Scientist: The target is a nucleotidyltransferase from Methanosarcina: MILLDTIESCERFIEGMDFDEFVSDEKNTFVLRHPLKIIGEAVKHIPDEIRKEYISAPWRKISGTCDVMMIHAYFGVDLDVVWKTANERLPELKKDIEKILKEKNLY

The starting nanobody, numbered sequentially along its chain, is: QVQLVESGGGLVQAGDSLRLSCAASGLTISNYDLGWFRQAPGREREFVASILAGDGTTYGTDSVKGRFAISRDNAKNTMYLQMNSLKPEDTAVYYCAAARIEDDGYPARYWGQGTQVTVSS

The predicted pose of the binder on its target:
Amino acid sequence: MILLDTIESCERFIEGMDFDEFVSDEKNTFVLRHPLKIIGEAVKHIPDEIRKEYISAPWRKISGTCDVMMIHAYFGVDLDVVWKTANERLPELKKDIEKILKEKNLY
Amino acid sequence: QVQLVESGGGLVQAGDSLRLSCAASGLTISNYDLGWFRQAPGREREFVASILAGDGTTYGTDSVKGRFAISRDNAKNTMYLQMNSLKPEDTAVYYCAAARIEDDGYPARYWGQGTQVTVSS
Repeated sequence: MILLDTIESCERFIEGMDFDEFVSDEKNTFVLRHPLKIIGEAVKHIPDEIRKEYISAPWRKISGTCDVMMIHAYFGVDLDVVWKTANERLPELKKDIEKILKEKNLY
Repeated sequence: QVQLVESGGGLVQAGDSLRLSCAASGLTISNYDLGWFRQAPGREREFVASILAGDGTTYGTDSVKGRFAISRDNAKNTMYLQMNSLKPEDTAVYYCAAARIEDDGYPARYWGQGTQVTVSS
């Protein structure tokens, strides 16, 4: 699943980093812009039926946050929020998606 | 030498409209992702709206959706921010920005000097 694979790539990229390491090299913030765009687009394509069944998940807020963080990473703005998104919020989203896949589908 | 110069700011009343312009020189705006950011006194600079290079996909922060529209005129090498239904909360210095990845893999990021927008009740 492209969404999960992309979240996992973000996790691997920042593994072992702290915030100071993240901002010390422009390439770090820059590398995150593309995965954040992919995640935001992928969340928008989750079928309406699934979004309605899992209404407790804040789908619109998740996709909107990814869009803003992709822009922030690209222009180098609010890097602490970009970091928090990659380090905290994406792992939480991954857990939510894994739960849905377990409940709905097999593959 | 790259320059981004904002204009169109000023003092207006709540409910009014303004159009900000960002004239670029030293770069071709169609090759850059473009954005507007704003900074109110005592607050951090925040994202307002952007338009991406290539297909021109636009993004906007929730607080301005439906009220602000970003656009560009490639022939004039100028980006715009149309601001409608202005609120006192929109009071800030507005900055335009341009960014892209250079061939050497390094980002190129450029910022304007800012234009003040003040919205009174």

Colleague: Every structure and outcome here is computed, and none has been tested experimentally.

Scientist: Is proline in place of the binder's Arg109, in CDR3, predicted to strengthen or weaken binding?

Colleague: Predicted to weaken it. Neither the starting design nor this mutant can be placed reliably on the target, so contacts offer no explanation.

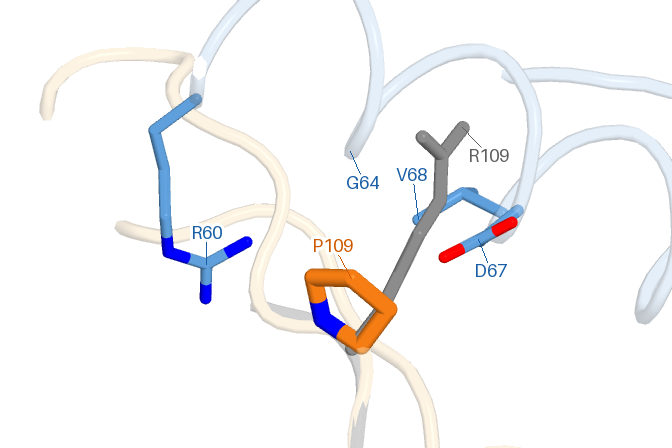
Proline in place of Arg109 near target Asp67 and Val68, with the designs overlaid, the old side chain gray, the new orange and target residues blue. Throughout, dashed lines are the polar contacts of just the one model drawn; a bond that most other predictions lack is treated as absent in the text.

Scientist: Tell me whether tryptophan in place of Ala99, also in CDR3, affects binding.

Colleague: It seems to: predicted binding weakens. The side chain is much bulkier, but without a dependable pose I can't say that it clashes.

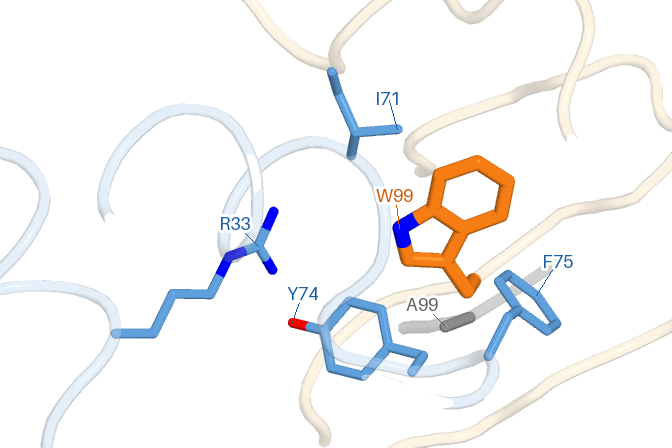
Tryptophan in place of Ala99, with target Arg33, Ile71, Tyr74 and Phe75.

Scientist: Does threonine in place of Ala108, in the same loop, hold the target more firmly than the current lead does?

Colleague: No, about as firmly, by prediction. The alanine's position is uncertain, and the threonine makes no consistent contact with the target.

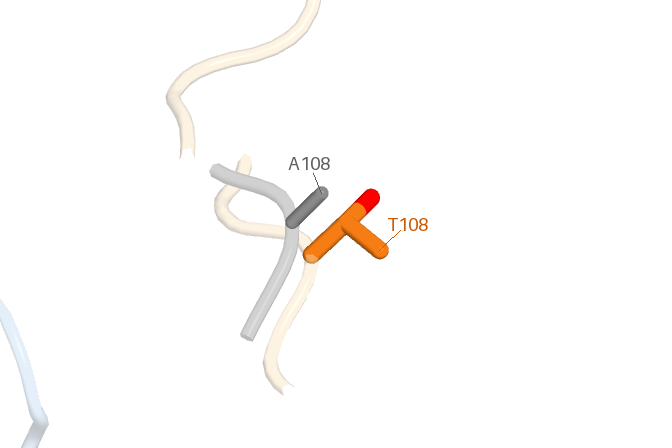
Threonine in place of Ala108, with no target residue close enough to draw.

Scientist: Is glycine in place of Ala99 expected to strengthen or weaken binding?

Colleague: Expected to weaken it. Losing the methyl group could loosen the loop, though that is a guess while the docking remains unsettled.

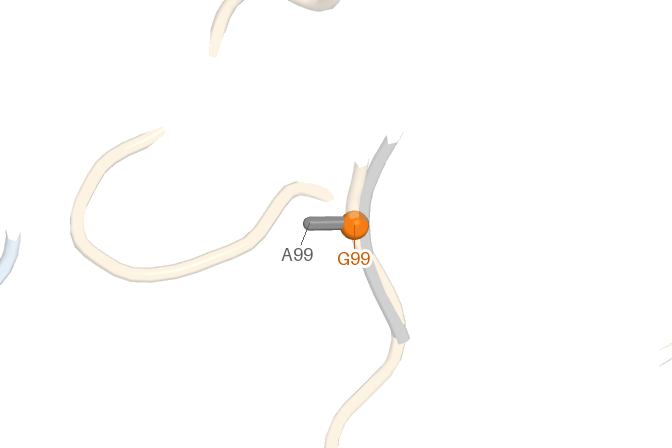
Glycine in place of Ala99, overlaid, with no target residue in range.

Scientist: Does serine in place of Ala98, at the base of CDR3, affect binding?

Colleague: It doesn't appear to in the predictions. Serine adds only a hydroxyl, and the binder still finds no definite seat.

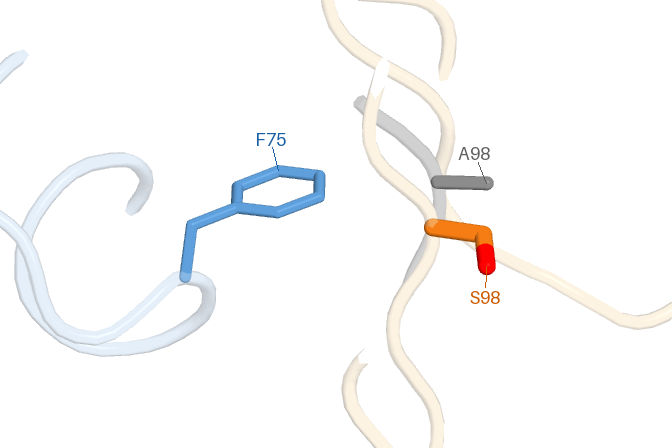
Serine in place of Ala98, with target Phe75.

Scientist: I'm curious whether leucine in place of Arg109 gives a firmer hold than the current lead.

Colleague: No, a looser one is predicted. Leucine removes the positive charge, but no trustworthy contacts show whether that is the cause.

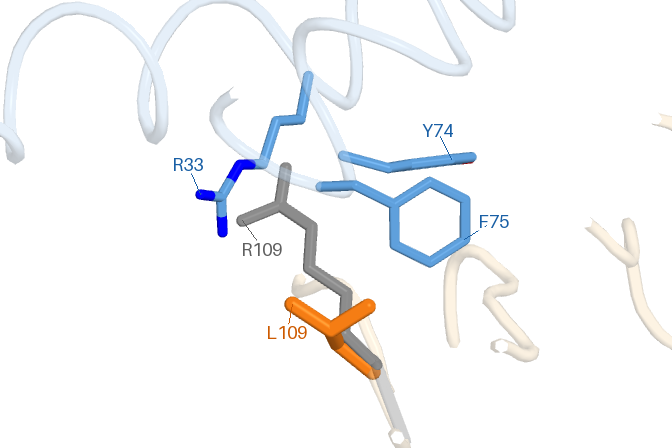
Leucine in place of Arg109, overlaid, with target Arg33, Tyr74 and Phe75.

Scientist: Would tyrosine in place of Arg109 strengthen or weaken binding?

Colleague: It is predicted to weaken it. An aromatic ring with a hydroxyl leaves the pose unresolved too.

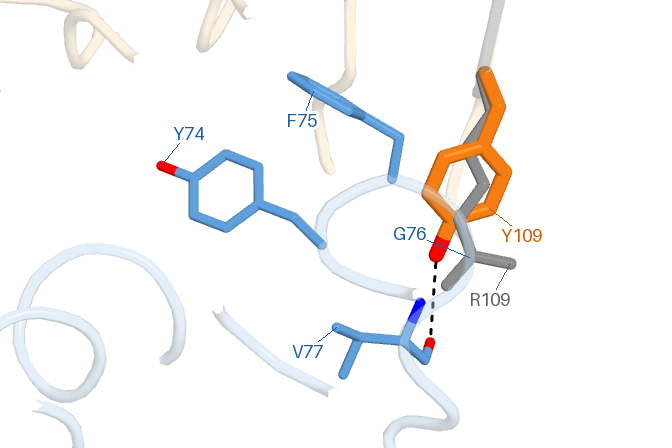
Tyrosine in place of Arg109, overlaid, with target Tyr74 through Val77.

Scientist: Tell me whether methionine in place of Arg109 makes a difference.

Colleague: It seems to: modelled binding weakens. Methionine is long and flexible like arginine, which suggests those qualities alone are insufficient. Its contacts remain uncertain.

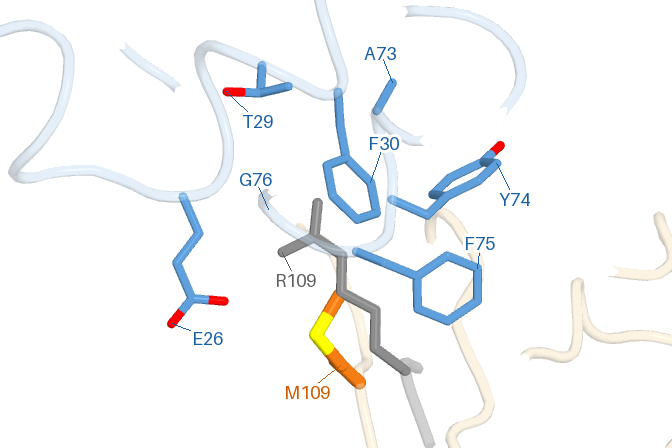
Methionine in place of Arg109, with target residues including Glu26, Thr29 and Phe75.

Scientist: Does proline in place of Ala99 leave the target more firmly bound?

Colleague: No, less firmly, the predictions say. Proline restricts the backbone and removes its hydrogen-bond donor, but neither design docks clearly enough to establish a cause.

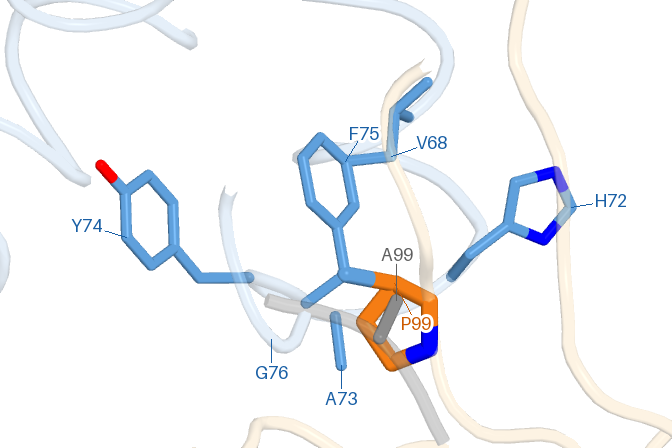
Proline in place of Ala99, overlaid, with target Val68 and His72 through Gly76.

Scientist: Is serine in place of Pro107, in CDR3, predicted to strengthen or weaken binding?

Colleague: To weaken it. The proline ring may help shape the loop, although there is no reliable complex to judge from.

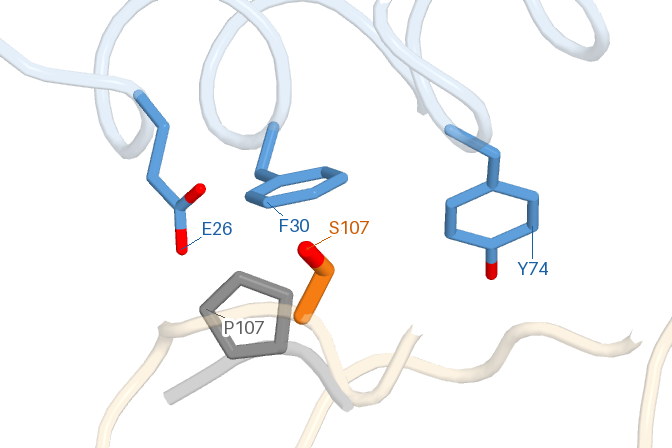
Serine in place of Pro107, with target Glu26, Phe30 and Tyr74.

Scientist: Does phenylalanine in place of the neighboring Tyr106 affect binding?

Colleague: Apparently not; predicted binding stays about the same. The replacement keeps the ring and drops the hydroxyl, and the placement stays doubtful.

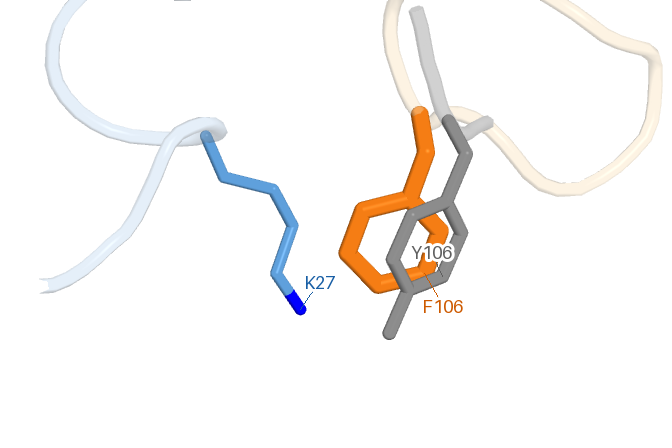
Phenylalanine in place of Tyr106, with target Lys27.

Scientist: Does tyrosine in place of Pro107 grip more firmly than the current lead?

Colleague: No, the computed grip is weaker. Like serine, tyrosine gives up proline's backbone constraint, a possible common cause that these uncertain poses can't confirm.

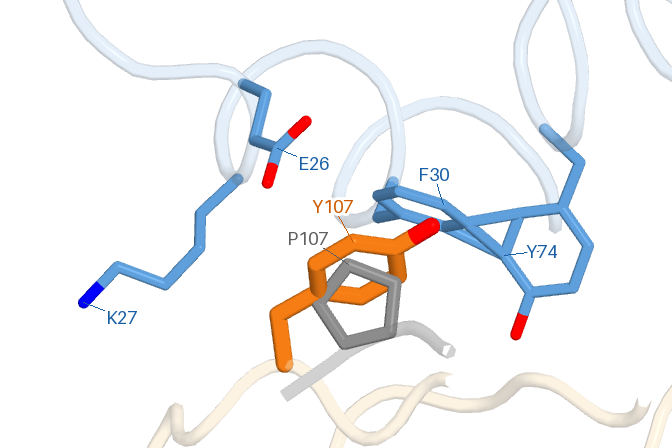
Tyrosine in place of Pro107, with target Glu26, Lys27, Phe30 and Tyr74.

Scientist: Should lysine in place of Ala98 strengthen or weaken binding?

Colleague: The prediction is weaker binding. A long, charged side chain may fit the loop's base less well than alanine or serine, but I have no dependable contacts to cite.

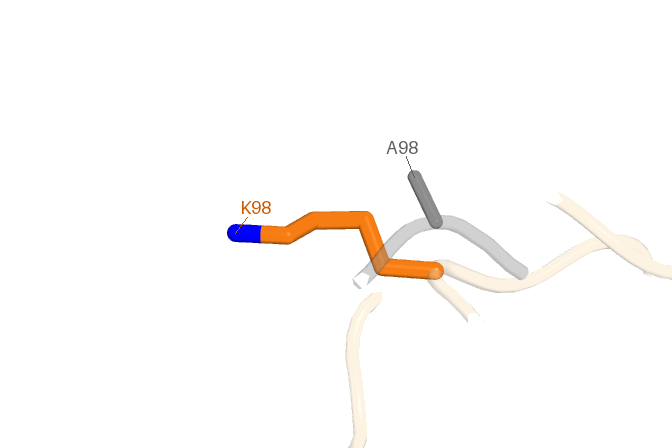
Lysine in place of Ala98, overlaid, with no target residue nearby.

Scientist: Tell me whether isoleucine in place of the binder's Asp33, in CDR1, affects binding.

Colleague: It seems to: predicted binding improves greatly. With aspartate the binder has no settled position; now Ile33 rests against the target's Tyr74 and Phe75. A branched hydrocarbon probably suits those rings far better than a carboxylate, which is costly to take out of water. This mutant becomes the current lead.

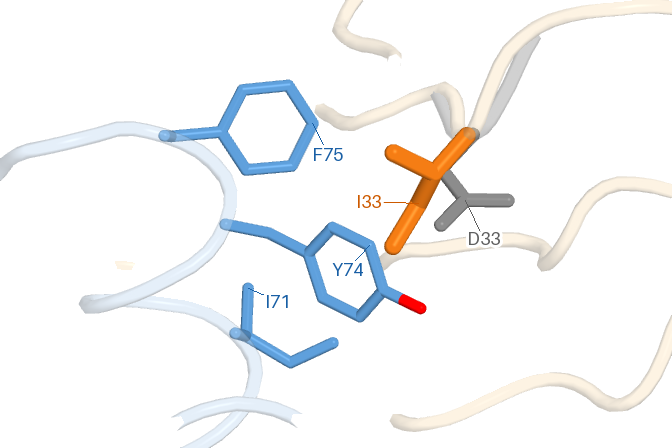
Isoleucine in place of Asp33, with target Ile71, Tyr74 and Phe75.

Scientist: With Ile33 kept, does valine in place of Arg109 hold the target more firmly?

Colleague: No, far less firmly, by prediction. In the current lead, Arg109 hydrogen-bonds to the target's Thr29 and to the backbone of Ala73 and Tyr74, while lying against Phe75 and Gly76. With valine, the pose becomes unreliable again. I infer that arginine's long reach and hydrogen-bonding tip matter together, a combination that proline, leucine, tyrosine and methionine also fail to reproduce.

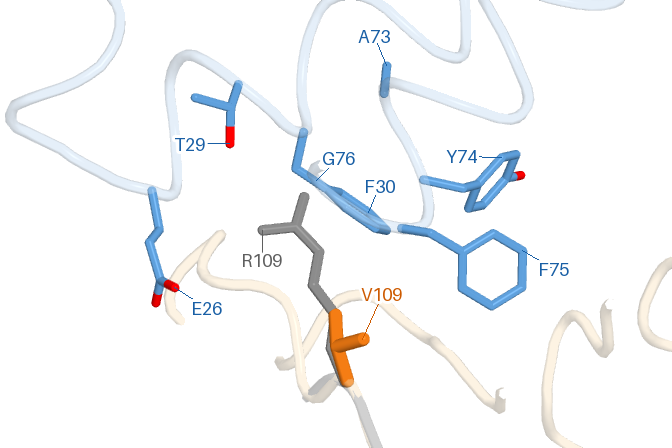
Valine in place of Arg109, laid onto the earlier pose, with target residues including Thr29, Ala73, Tyr74 and Phe75.

Scientist: Is phenylalanine in place of Leu52, in CDR2, predicted to strengthen or weaken binding?

Colleague: Predicted to strengthen it. Leucine only grazes the target's Lys37, whereas phenylalanine nestles against its Met70 and Tyr74. The broader ring plausibly covers more of the hydrophobic patch that Ile33 touches. The current lead now carries both Ile33 and Phe52.

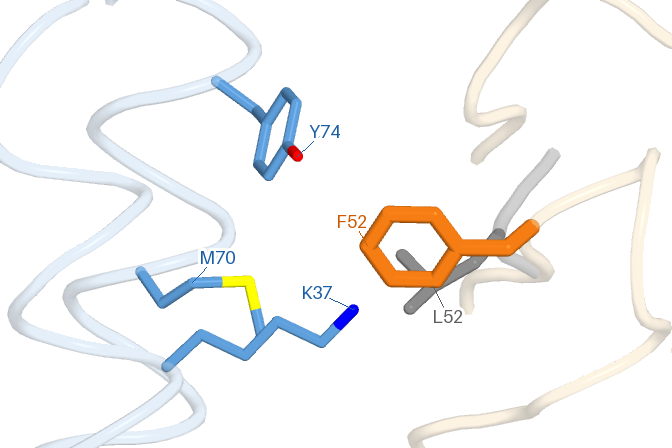
Phenylalanine in place of Leu52, with target Lys37, Met70 and Tyr74.

Scientist: Does arginine in place of Ala98 affect that design's binding?

Colleague: It seems to: predicted binding weakens sharply. Ala98 just brushes the target's Phe75, and with arginine there the binder loses its defined position. So slight a contact hardly explains the drop. Since lysine also fares poorly while serine is tolerated, I suspect bulk or positive charge disturbs the loop's base.

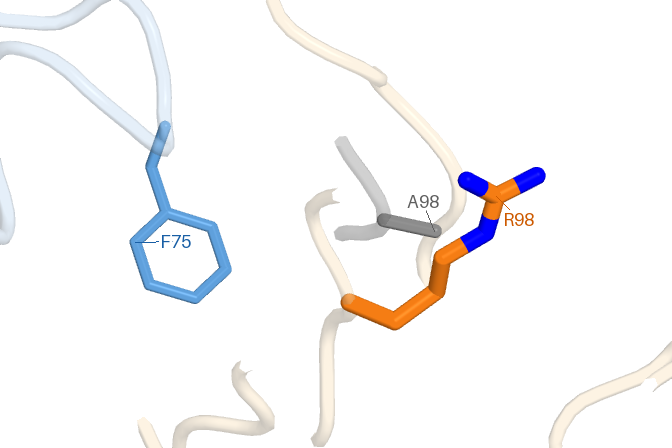
Arginine in place of Ala98, with target Phe75.

Scientist: I'm curious whether glutamate in place of Ile101, in CDR3, binds more firmly than the current lead.

Colleague: Yes, more firmly in the predictions. Isoleucine leans on the target's Phe30. Glutamate keeps that contact, and also lies along the target's Arg33 and forms a salt bridge with it. The charge pairing probably accounts for the gain, which comes even though the binder's Arg109 loses its hydrogen bond to Thr29. This replacement is kept.

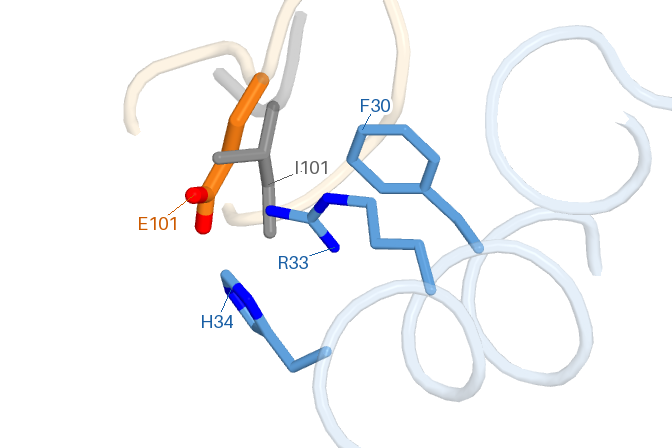
Glutamate in place of Ile101, with target Phe30, Arg33 and His34.

Scientist: Which design comes out best overall?

Colleague: The one combining Ile33, Phe52 and Glu101. It is predicted to bind far better than the starting design, with a well-defined interface. Its sequence is: QVQLVESGGGLVQAGDSLRLSCAASGLTISNYILGWFRQAPGREREFVASIFAGDGTTYGTDSVKGRFAISRDNAKNTMYLQMNSLKPEDTAVYYCAAAREEDDGYPARYWGQGTQVTVSS

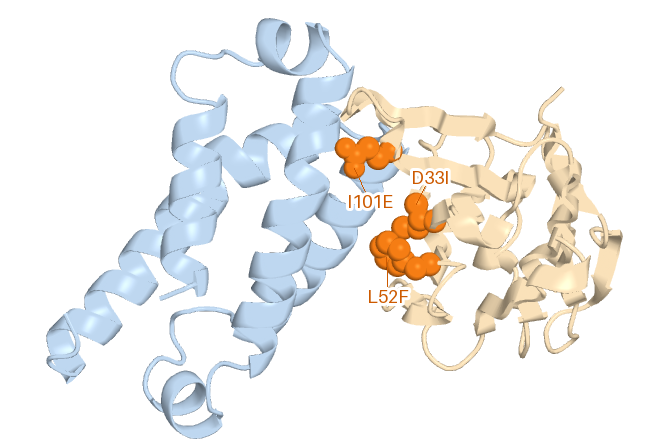
The final complex, with the target pale blue, the binder pale orange and the changed side chains as orange spheres.

Scientist: So what does this target want from a binder?

Colleague: The predictions favor hydrophobic cover for its Tyr74 and Phe75, at the end of a helix. The binder's Ile33 touches both, Phe52 meets Tyr74, and Phe37, Ala97 and Ala99 gather around Phe75. Nearby, the binder's Phe47 and Tyr59 cover the target's Ile71, and Trp111 meets Val77, though no mutant tests those aromatics.

Around that patch, they favor matched polar partners. Glutamate at binder position 101 pairs with the target's Arg33. Arginine at 109 bonds to the backbone of Ala73 and Tyr74 and, in the final design, forms a salt bridge with Glu26. The binder's Pro107 sits against Glu26 and Phe30. Its Tyr106 hydrogen-bonds to Asp25, although that hydroxyl makes little predicted difference in the starting design.

They disfavor aspartate at binder position 33, long basic side chains at 98, and giving up Arg109. Ala99 and Pro107 also look worth keeping, with the caution that their replacements are judged only in the poorly placed starting design.